Designing a nanobody against a PTS EIIB domain

The target, a PTS EIIB type-1 domain-containing protein from Actinomycetaceae: MPQRCREILQGLGGCDNVVDLEPCALRIRVQVRDQDSIDEHLLRQPPVIAVVRSGDVVQLVTGIDAERVMGELRQLCS

The starting nanobody: QVQLVESGGGLVQAGGSLRLSCAASGRNFIIVAMGWFRQAPGKERDIVAAILLIGDLTYYADSVKGRFTISRDNAKNTVYLQMNSLKPEDTAVYYCNALWLNLLTRRLSDSWGQGTQVTVSS

Predicted starting complex, target first:
């Protein structure tokens, strides 16, 4: 799991690309600086089953893992 | 906008069963995932069960495994929670959450139901 959350962060373009992280019930909403830094193929692996991009936002559908993954991502970028 | 309506709550004796329903309505949407959460007085809202429609994956909190079953009816955009072997500690307001895709904007949103009371007496 820790390695997978590092891969998720890499797919989001690293900590410098992440402006805000918001957990929602079954997904994570990420505000990013640059959509061109997103690696969708790296992101779309378990526990992330879908990636939805619009404007400066990337949403990761994780289901029940949203709060856990959010916590680990925040820790990695702290 | 997707609206959710829960039903099926009520008062039941310990050991009994209830079936909750959550129906999604609206226009131009696809349900991606649905889940049931519950909140007892003085406690935080906790996940109970979820179903991810992509991949047909289900999850249950440890406290309800073997007793509760989440299921869906795609034709009606409805999810059910079958609750068997109910215990007094299952007493709570049960909320439905749905993660849905807006087909016009291609954005993900979520909606919550109003909640339905489940009371389990000893």
């Amino acid at each position: 799991m820790p390695q997978r959350c590092r891969e998720i962060l890499q797919g989001l373009g690293g900590c410098d690309n992440v402006v805000d992280l918001e957990p929602c019930a079954l997904r994570i909403r990420v505000q990013v600086r640059d959509q061109d830094s997103i690696d969708e193929h790296l992101l779309r692996q378990p526990p992330v089953i879908a990636v939805v991009r619009s404007g400066d936002v990337v949403q990761l559908v994780t289901g029940i893992d949203a709060e856990r993954v959010m916590g680990e991502l925040r820790q990695l970028c702290s | 906008q997707v609206q959710l309506v829960e039903s099926g709550g009520g008062l039941v004796q310990a050991g009994g069963s209830l079936r909750l329903s959550c129906a999604a309505s609206g226009r131009n949407f696809i349900i991606v995932a649905m889940g049931w959460f519950r909140q007892a007085p003085g406690k935080e809202r906790d996940i109970v069960a979820a179903i991810l429609l992509i991949g047909d994956l289900t999850y249950y909190a440890d406290s309800v495994k073997g007793r509760f079953t989440i299921s869906r009816d795609n034709a009606k955009n409805t999810v059910y929670l079958q609750m068997n072997s109910l215990k007094p500690e299952d007493t709570a307001v049960y909320y439905c959450n749905a993660l849905w895709l807006n087909l016009l904007t291609r954005r993900l949103s979520d909606s919550w139901g109003q909640g339905t009371q489940v009371t389990v007496s000893s």

The site of interest combines the target's strand residues C24, R27, I49, V52, S54, Q59 and V61 with its loop residues A25, L26, G63 and I64. Numbering runs sequentially along each chain, with no antibody scheme. Target residues are labelled as such, and all others belong to the nanobody.

Every structure and binding outcome here is a computer prediction, not a measurement. Each round modifies the best design so far and is compared with it, and only an improvement is carried forward. The starting nanobody has no reliable placement on the target.

Round 1 changes L to R at position 99 and L to M at 108, both in CDR3. Predicted affinity decreases. One substitution adds a charge and the other a more flexible side chain, but with neither design reliably placed, contacts cannot explain the result.

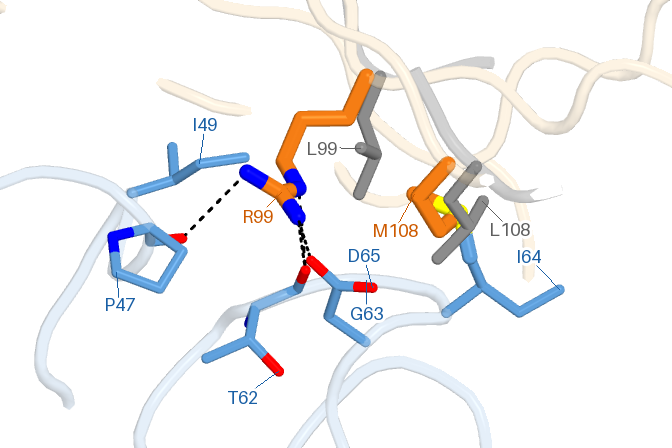
L to R at 99 and L to M at 108, with the old binder laid onto the new pose near target I49, G63 and I64 (old side chains gray, new ones orange, target residues blue). Only one of the repeated predictions is pictured each time, with dashes for its possible hydrogen bonds; the text follows the consensus of the predictions, so the two can differ.

Round 2 makes V to P at position 32 and G to R at 35 in CDR1, with L to I at 108. The modelled interaction gets weaker, and the placement stays uncertain. Proline restricts the backbone and arginine adds bulk and charge, though neither can be singled out.

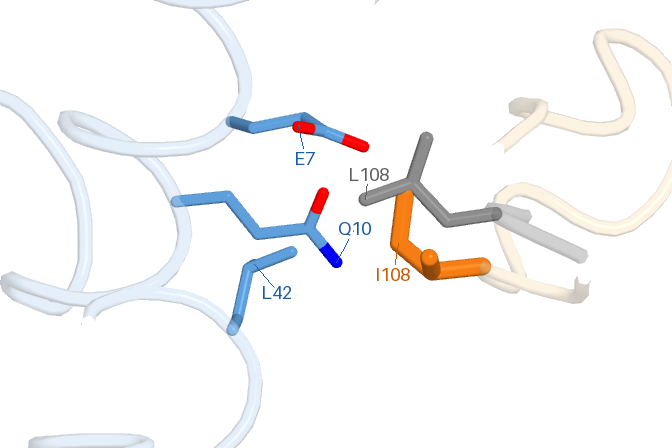
L to I at 108, with the old binder laid onto the new pose near target E7, Q10 and L42.

Round 3 brings A to I at position 33, L to V at 99 and R to G at 106. Predicted affinity increases, and all three are carried forward. A credible complex appears: I33 rests against target L26, V99 lies against target R27, and G106 grazes target V52. Branched hydrocarbon side chains plausibly suit both leucine and the nonpolar stem of arginine, but the credit is shared.

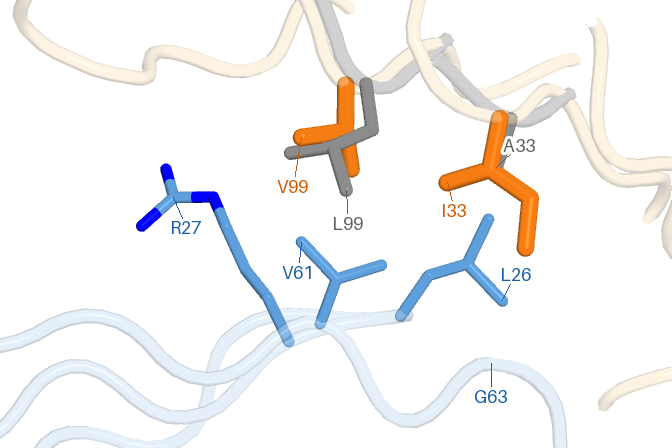
L to V at 99 and A to I at 33, beside target L26, R27 and V61.

Round 4 tries I to Y at position 33, G to V at 35 and S to Y at 109. The set is predicted to destabilize the complex greatly, and no dependable pose remains. I33 sat against target L26, G35 just reached it, and S109 brushed target R27. Every replacement is larger, so crowding is a reasonable inference.

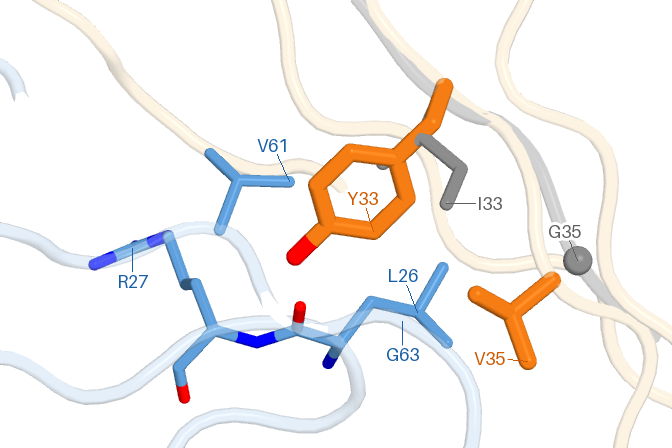
I to Y at 33 and G to V at 35, laid onto the earlier design's pose near target L26 and R27.

Round 5 restores two starting residues, with V to L at position 99 and G to R at 106. Predicted affinity decreases sharply. The pose that held V99 against target R27 and G106 near target V52 is lost. I33 is still present, so it is insufficient alone: at least one of the smaller CDR3 residues matters.

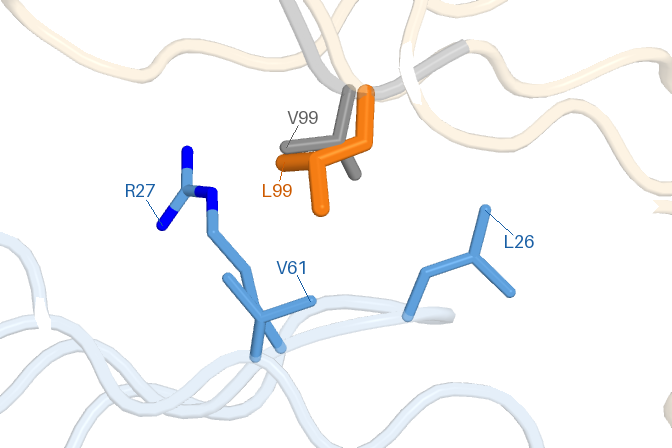
V to L at 99, beside target L26, R27 and V61.

Round 6 substitutes G to N at position 35 and, in CDR2, Y to N at 59. The predicted effect is strongly negative, leaving the nanobody without a clear placement. Y59 covered target I49 and I64, a nonpolar surface that short, polar asparagine probably suits poorly. N35 also brings a polar group to a position beside target L26.

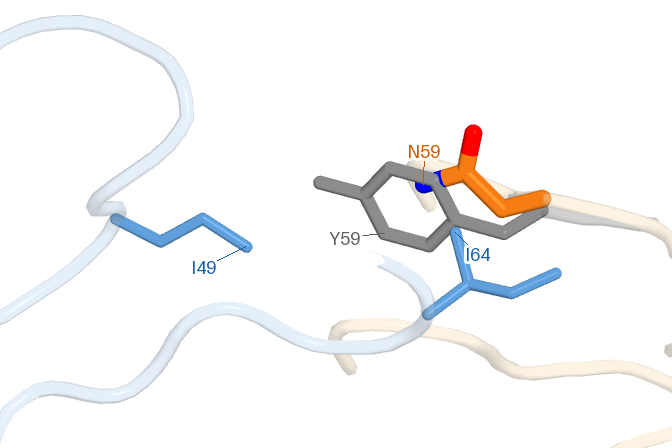
Y to N at 59, laid onto the earlier design's pose near target I49 and I64.

In round 7 the substitutions are V to A at position 99 and L to V at 108. The modelled interaction gets much weaker, and the pose becomes unreliable. V99 lay against target R27, and L108 against target V52 and Q59. Shortening both may leave too little side chain to fill the interface.

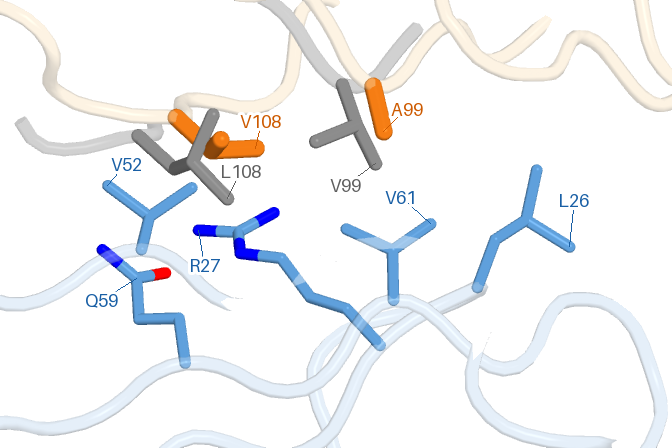
L to V at 108 and V to A at 99, near target R27, V52 and Q59.

Round 8 combines M to V at position 34, L to E at 52, T to A at 58 and R to D at 107. Together they are predicted to stabilize the complex, and all are kept. V34 retains a faint contact with target L26, E52 meets target I49 as leucine did, and position 58 stays off the target. D107 trades arginine's hydrogen bond to target S54 for light contacts with target V52, S54 and Q59. Meanwhile V99 gains contact with target L26, so a closer fit there may contribute.

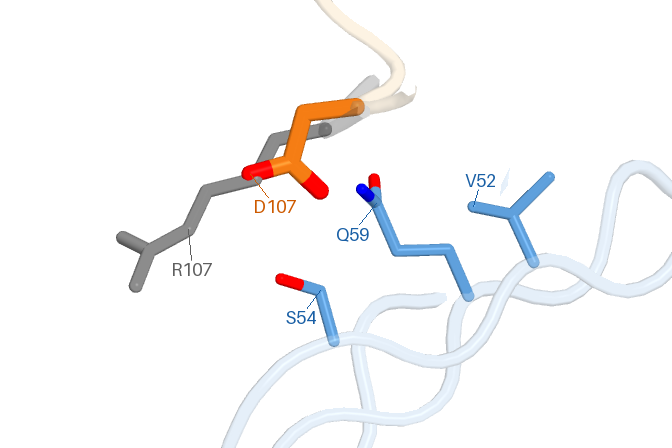
R to D at 107, beside target V52, S54 and Q59.

Round 9 introduces G to I at position 35, A to V at 50 and E to M at 52. Predicted affinity decreases steeply, and the model no longer settles on a pose. G35 and A50 both skimmed target L26, so branched replacements may crowd it. Methionine also removes the charge that sat beside target I49.

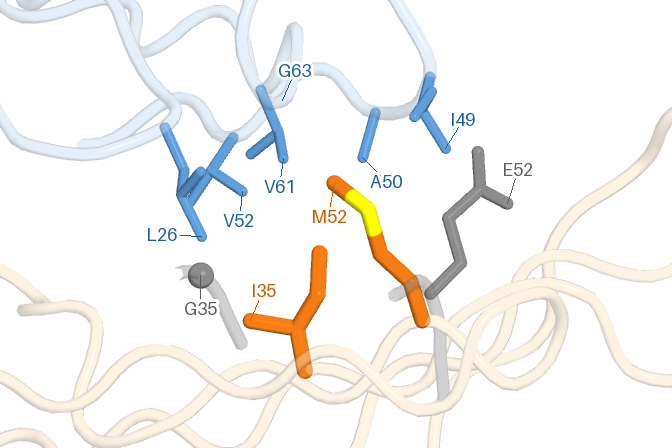
E to M at 52 and G to I at 35, near target L26, I49 and V52.

Round 10 makes I to T at position 30, V to A at 34 and D to G at 56. The predicted effect is neutral, so the best design so far stands. Positions 30 and 56 have no lasting target contact before or after, and A34 grazes target L26 as valine did. These side chains appear to contribute little.

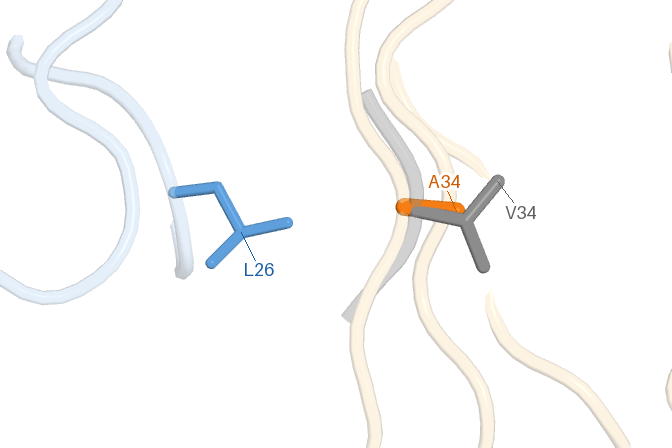
V to A at 34, near target L26.

Round 11 changes I to F at position 33, D to E at 107, S to A at 109 and D to Y at 110. The modelled interaction becomes far weaker, with no trustworthy pose. D110 lay against target R27 and formed a salt bridge with it, which uncharged tyrosine cannot do. That loss and an aromatic ring beside target L26 seem likelier causes than the modest changes at the lightly engaged positions 107 and 109.

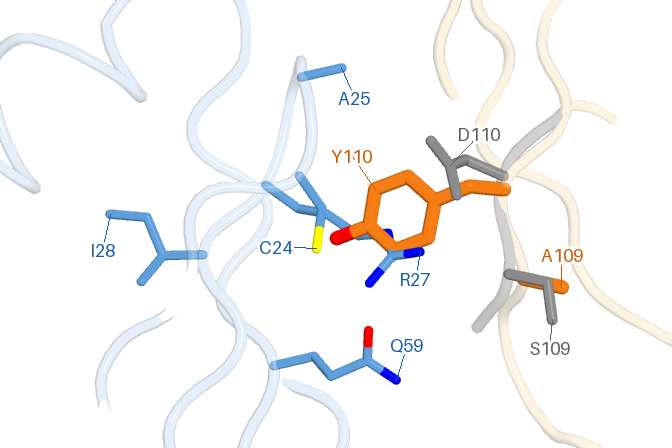
D to Y at 110 and S to A at 109, laid onto the earlier design's pose near target A25, R27 and Q59.

Round 12 takes G to D at position 106, D to R at 107 and S to N at 109. Predicted affinity decreases. R107 recovers the hydrogen bond to target S54, while D106 and N109 keep the faint contacts with target V52 and R27, respectively. However, D110 loses its close packing with target R27, which may outweigh the new bond.

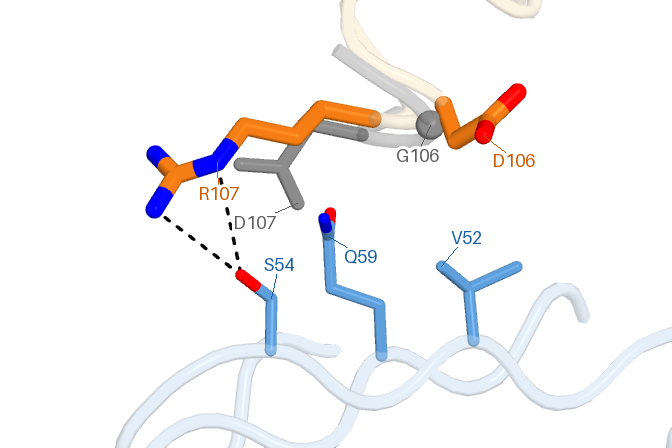
D to R at 107 and G to D at 106, beside target V52, S54 and Q59.

Round 13 pairs G to A at position 35 with S to Q at 109. The pair is predicted to destabilize the complex. A35 sits more firmly against target L26 than glycine did, and Q109, like serine, only brushes target R27. The contacts do not explain the loss, and added contact evidently need not improve a design.

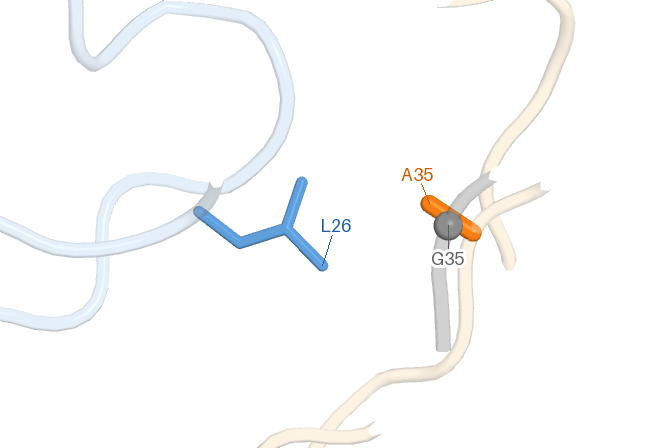
G to A at 35, beside target L26.

Round 14 tests E to Y at position 52 and L to T at 108. The predicted effect is negative and large. Y52 still meets target I49, and T108 still lies against target V52 and Q59, but the backbone hydrogen bond from 108 to target Q59 disappears. The smaller, more polar threonine may seat this stretch of CDR3 less well, though tyrosine's bulk could also be responsible.

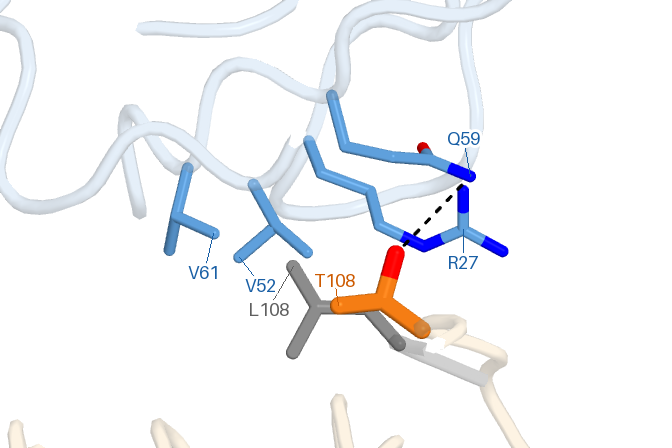
L to T at 108, near target V52, Q59 and V61.

Round 15 returns to three starting residues: E to L at position 52, V to L at 99 and D to R at 107. Predicted affinity decreases greatly. L52 keeps the contact with target I49, and R107 only just reaches target S54. L99 stays against target R27 but exchanges target L26 for target V61. Read with round 5, this suggests that leucine fits here less well than valine.

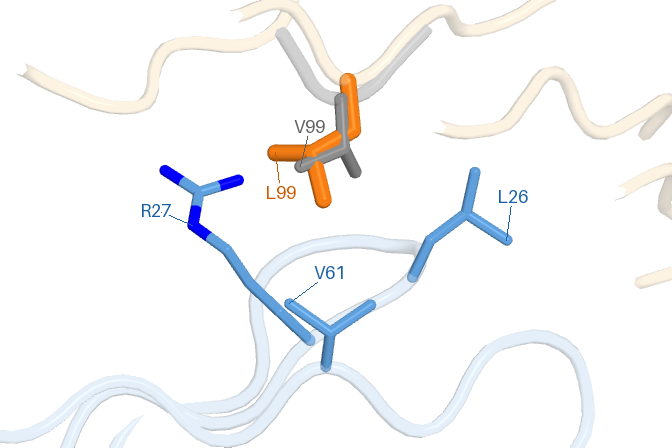
V to L at 99, among target L26, R27 and V61.

Round 16 makes I to V at position 33, V to L at 34, Y to L at 59 and L to V at 108. The modelled interaction gets weaker. V33 meets target I49 as well as target L26, and V99 adds target V61. L34 still skims target L26, and L59 keeps target I64. V108 preserves the contact with target V52 and the backbone bond to target Q59 but no longer packs with that glutamine, so its shorter reach is one possible cause.

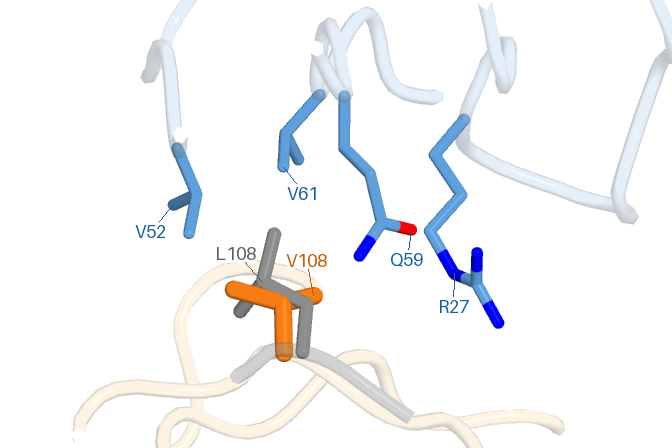
L to V at 108, near target V52, Q59 and V61.

Round 17 substitutes I to Y at position 33, G to V at 106, D to H at 107 and S to W at 109. This is predicted to destabilize the complex severely, and the placement becomes uncertain. A ring again replaces the isoleucine against target L26, while bulkier residues occupy CDR3 positions that lightly touched target V52, S54, Q59 and R27. Overfilling is a plausible reading.

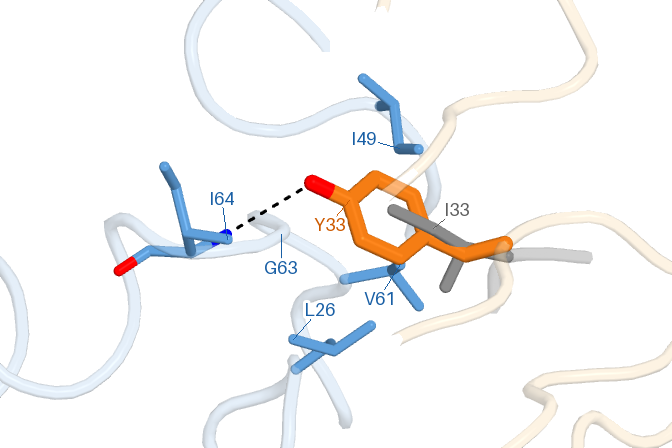
I to Y at 33, near target L26, I49 and V61.

Round 18 changes L to K at position 57 in CDR2 and N to S at 102 in CDR3. Predicted affinity increases, and both are kept. Neither position holds a persistent target contact before or after, so any benefit is presumably indirect, perhaps through loop shape or overall charge.

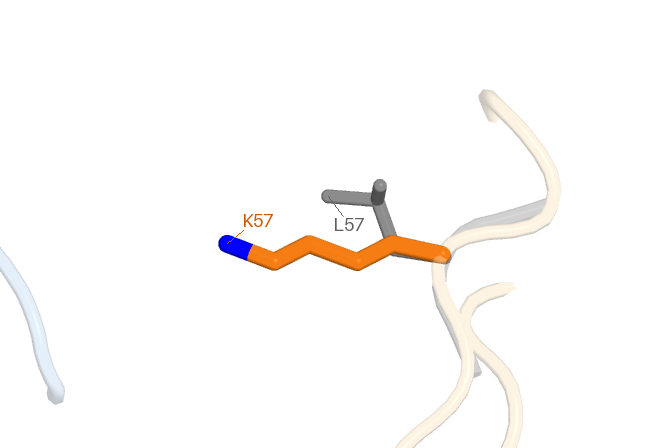
L to K at 57, with no target residue close enough to be drawn.

The best design overall carries the substitutions of rounds 3, 8 and 18. Its predicted binding is far stronger than that of the start, and its modelled interface is moderately confident.

The final nanobody: QVQLVESGGGLVQAGGSLRLSCAASGRNFIIVIVGWFRQAPGKERDIVAAIELIGDKAYYADSVKGRFTISRDNAKNTVYLQMNSLKPEDTAVYYCNAVWLSLLTGDLSDSWGQGTQVTVSS

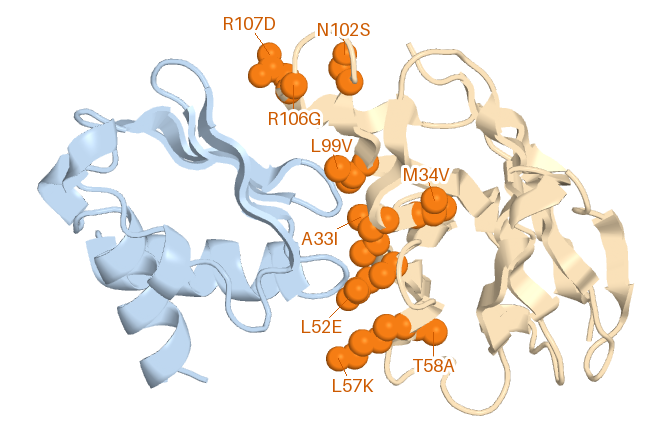
The whole final complex, with the target pale blue, the binder pale orange and side chains that differ from the start as orange spheres.

For this target, the predictions favor compact nonpolar side chains around target L26 and R27, namely I33 and V99, with an acidic D110 to pair with the arginine. They favor L108 against target V52 and Q59, with a backbone hydrogen bond to the latter. D107 hydrogen-bonds to target S54 in the final model, Y59 covers target I64, and E52 meets target I49, probably through its nonpolar stem. Positions that were never varied complete the interface: framework F37 against target A25 and L26, framework I47 against target I64, and both CDR3 N97 and framework W112 against target A25.

The predictions disfavor aromatic rings at 33, anything larger than glycine at 35, leucine or alanine at 99, shorter side chains at 108, added bulk at 106 and 109, and loss of the charge at 110. Each of these was tried only alongside other substitutions, so the individual preferences remain inferences.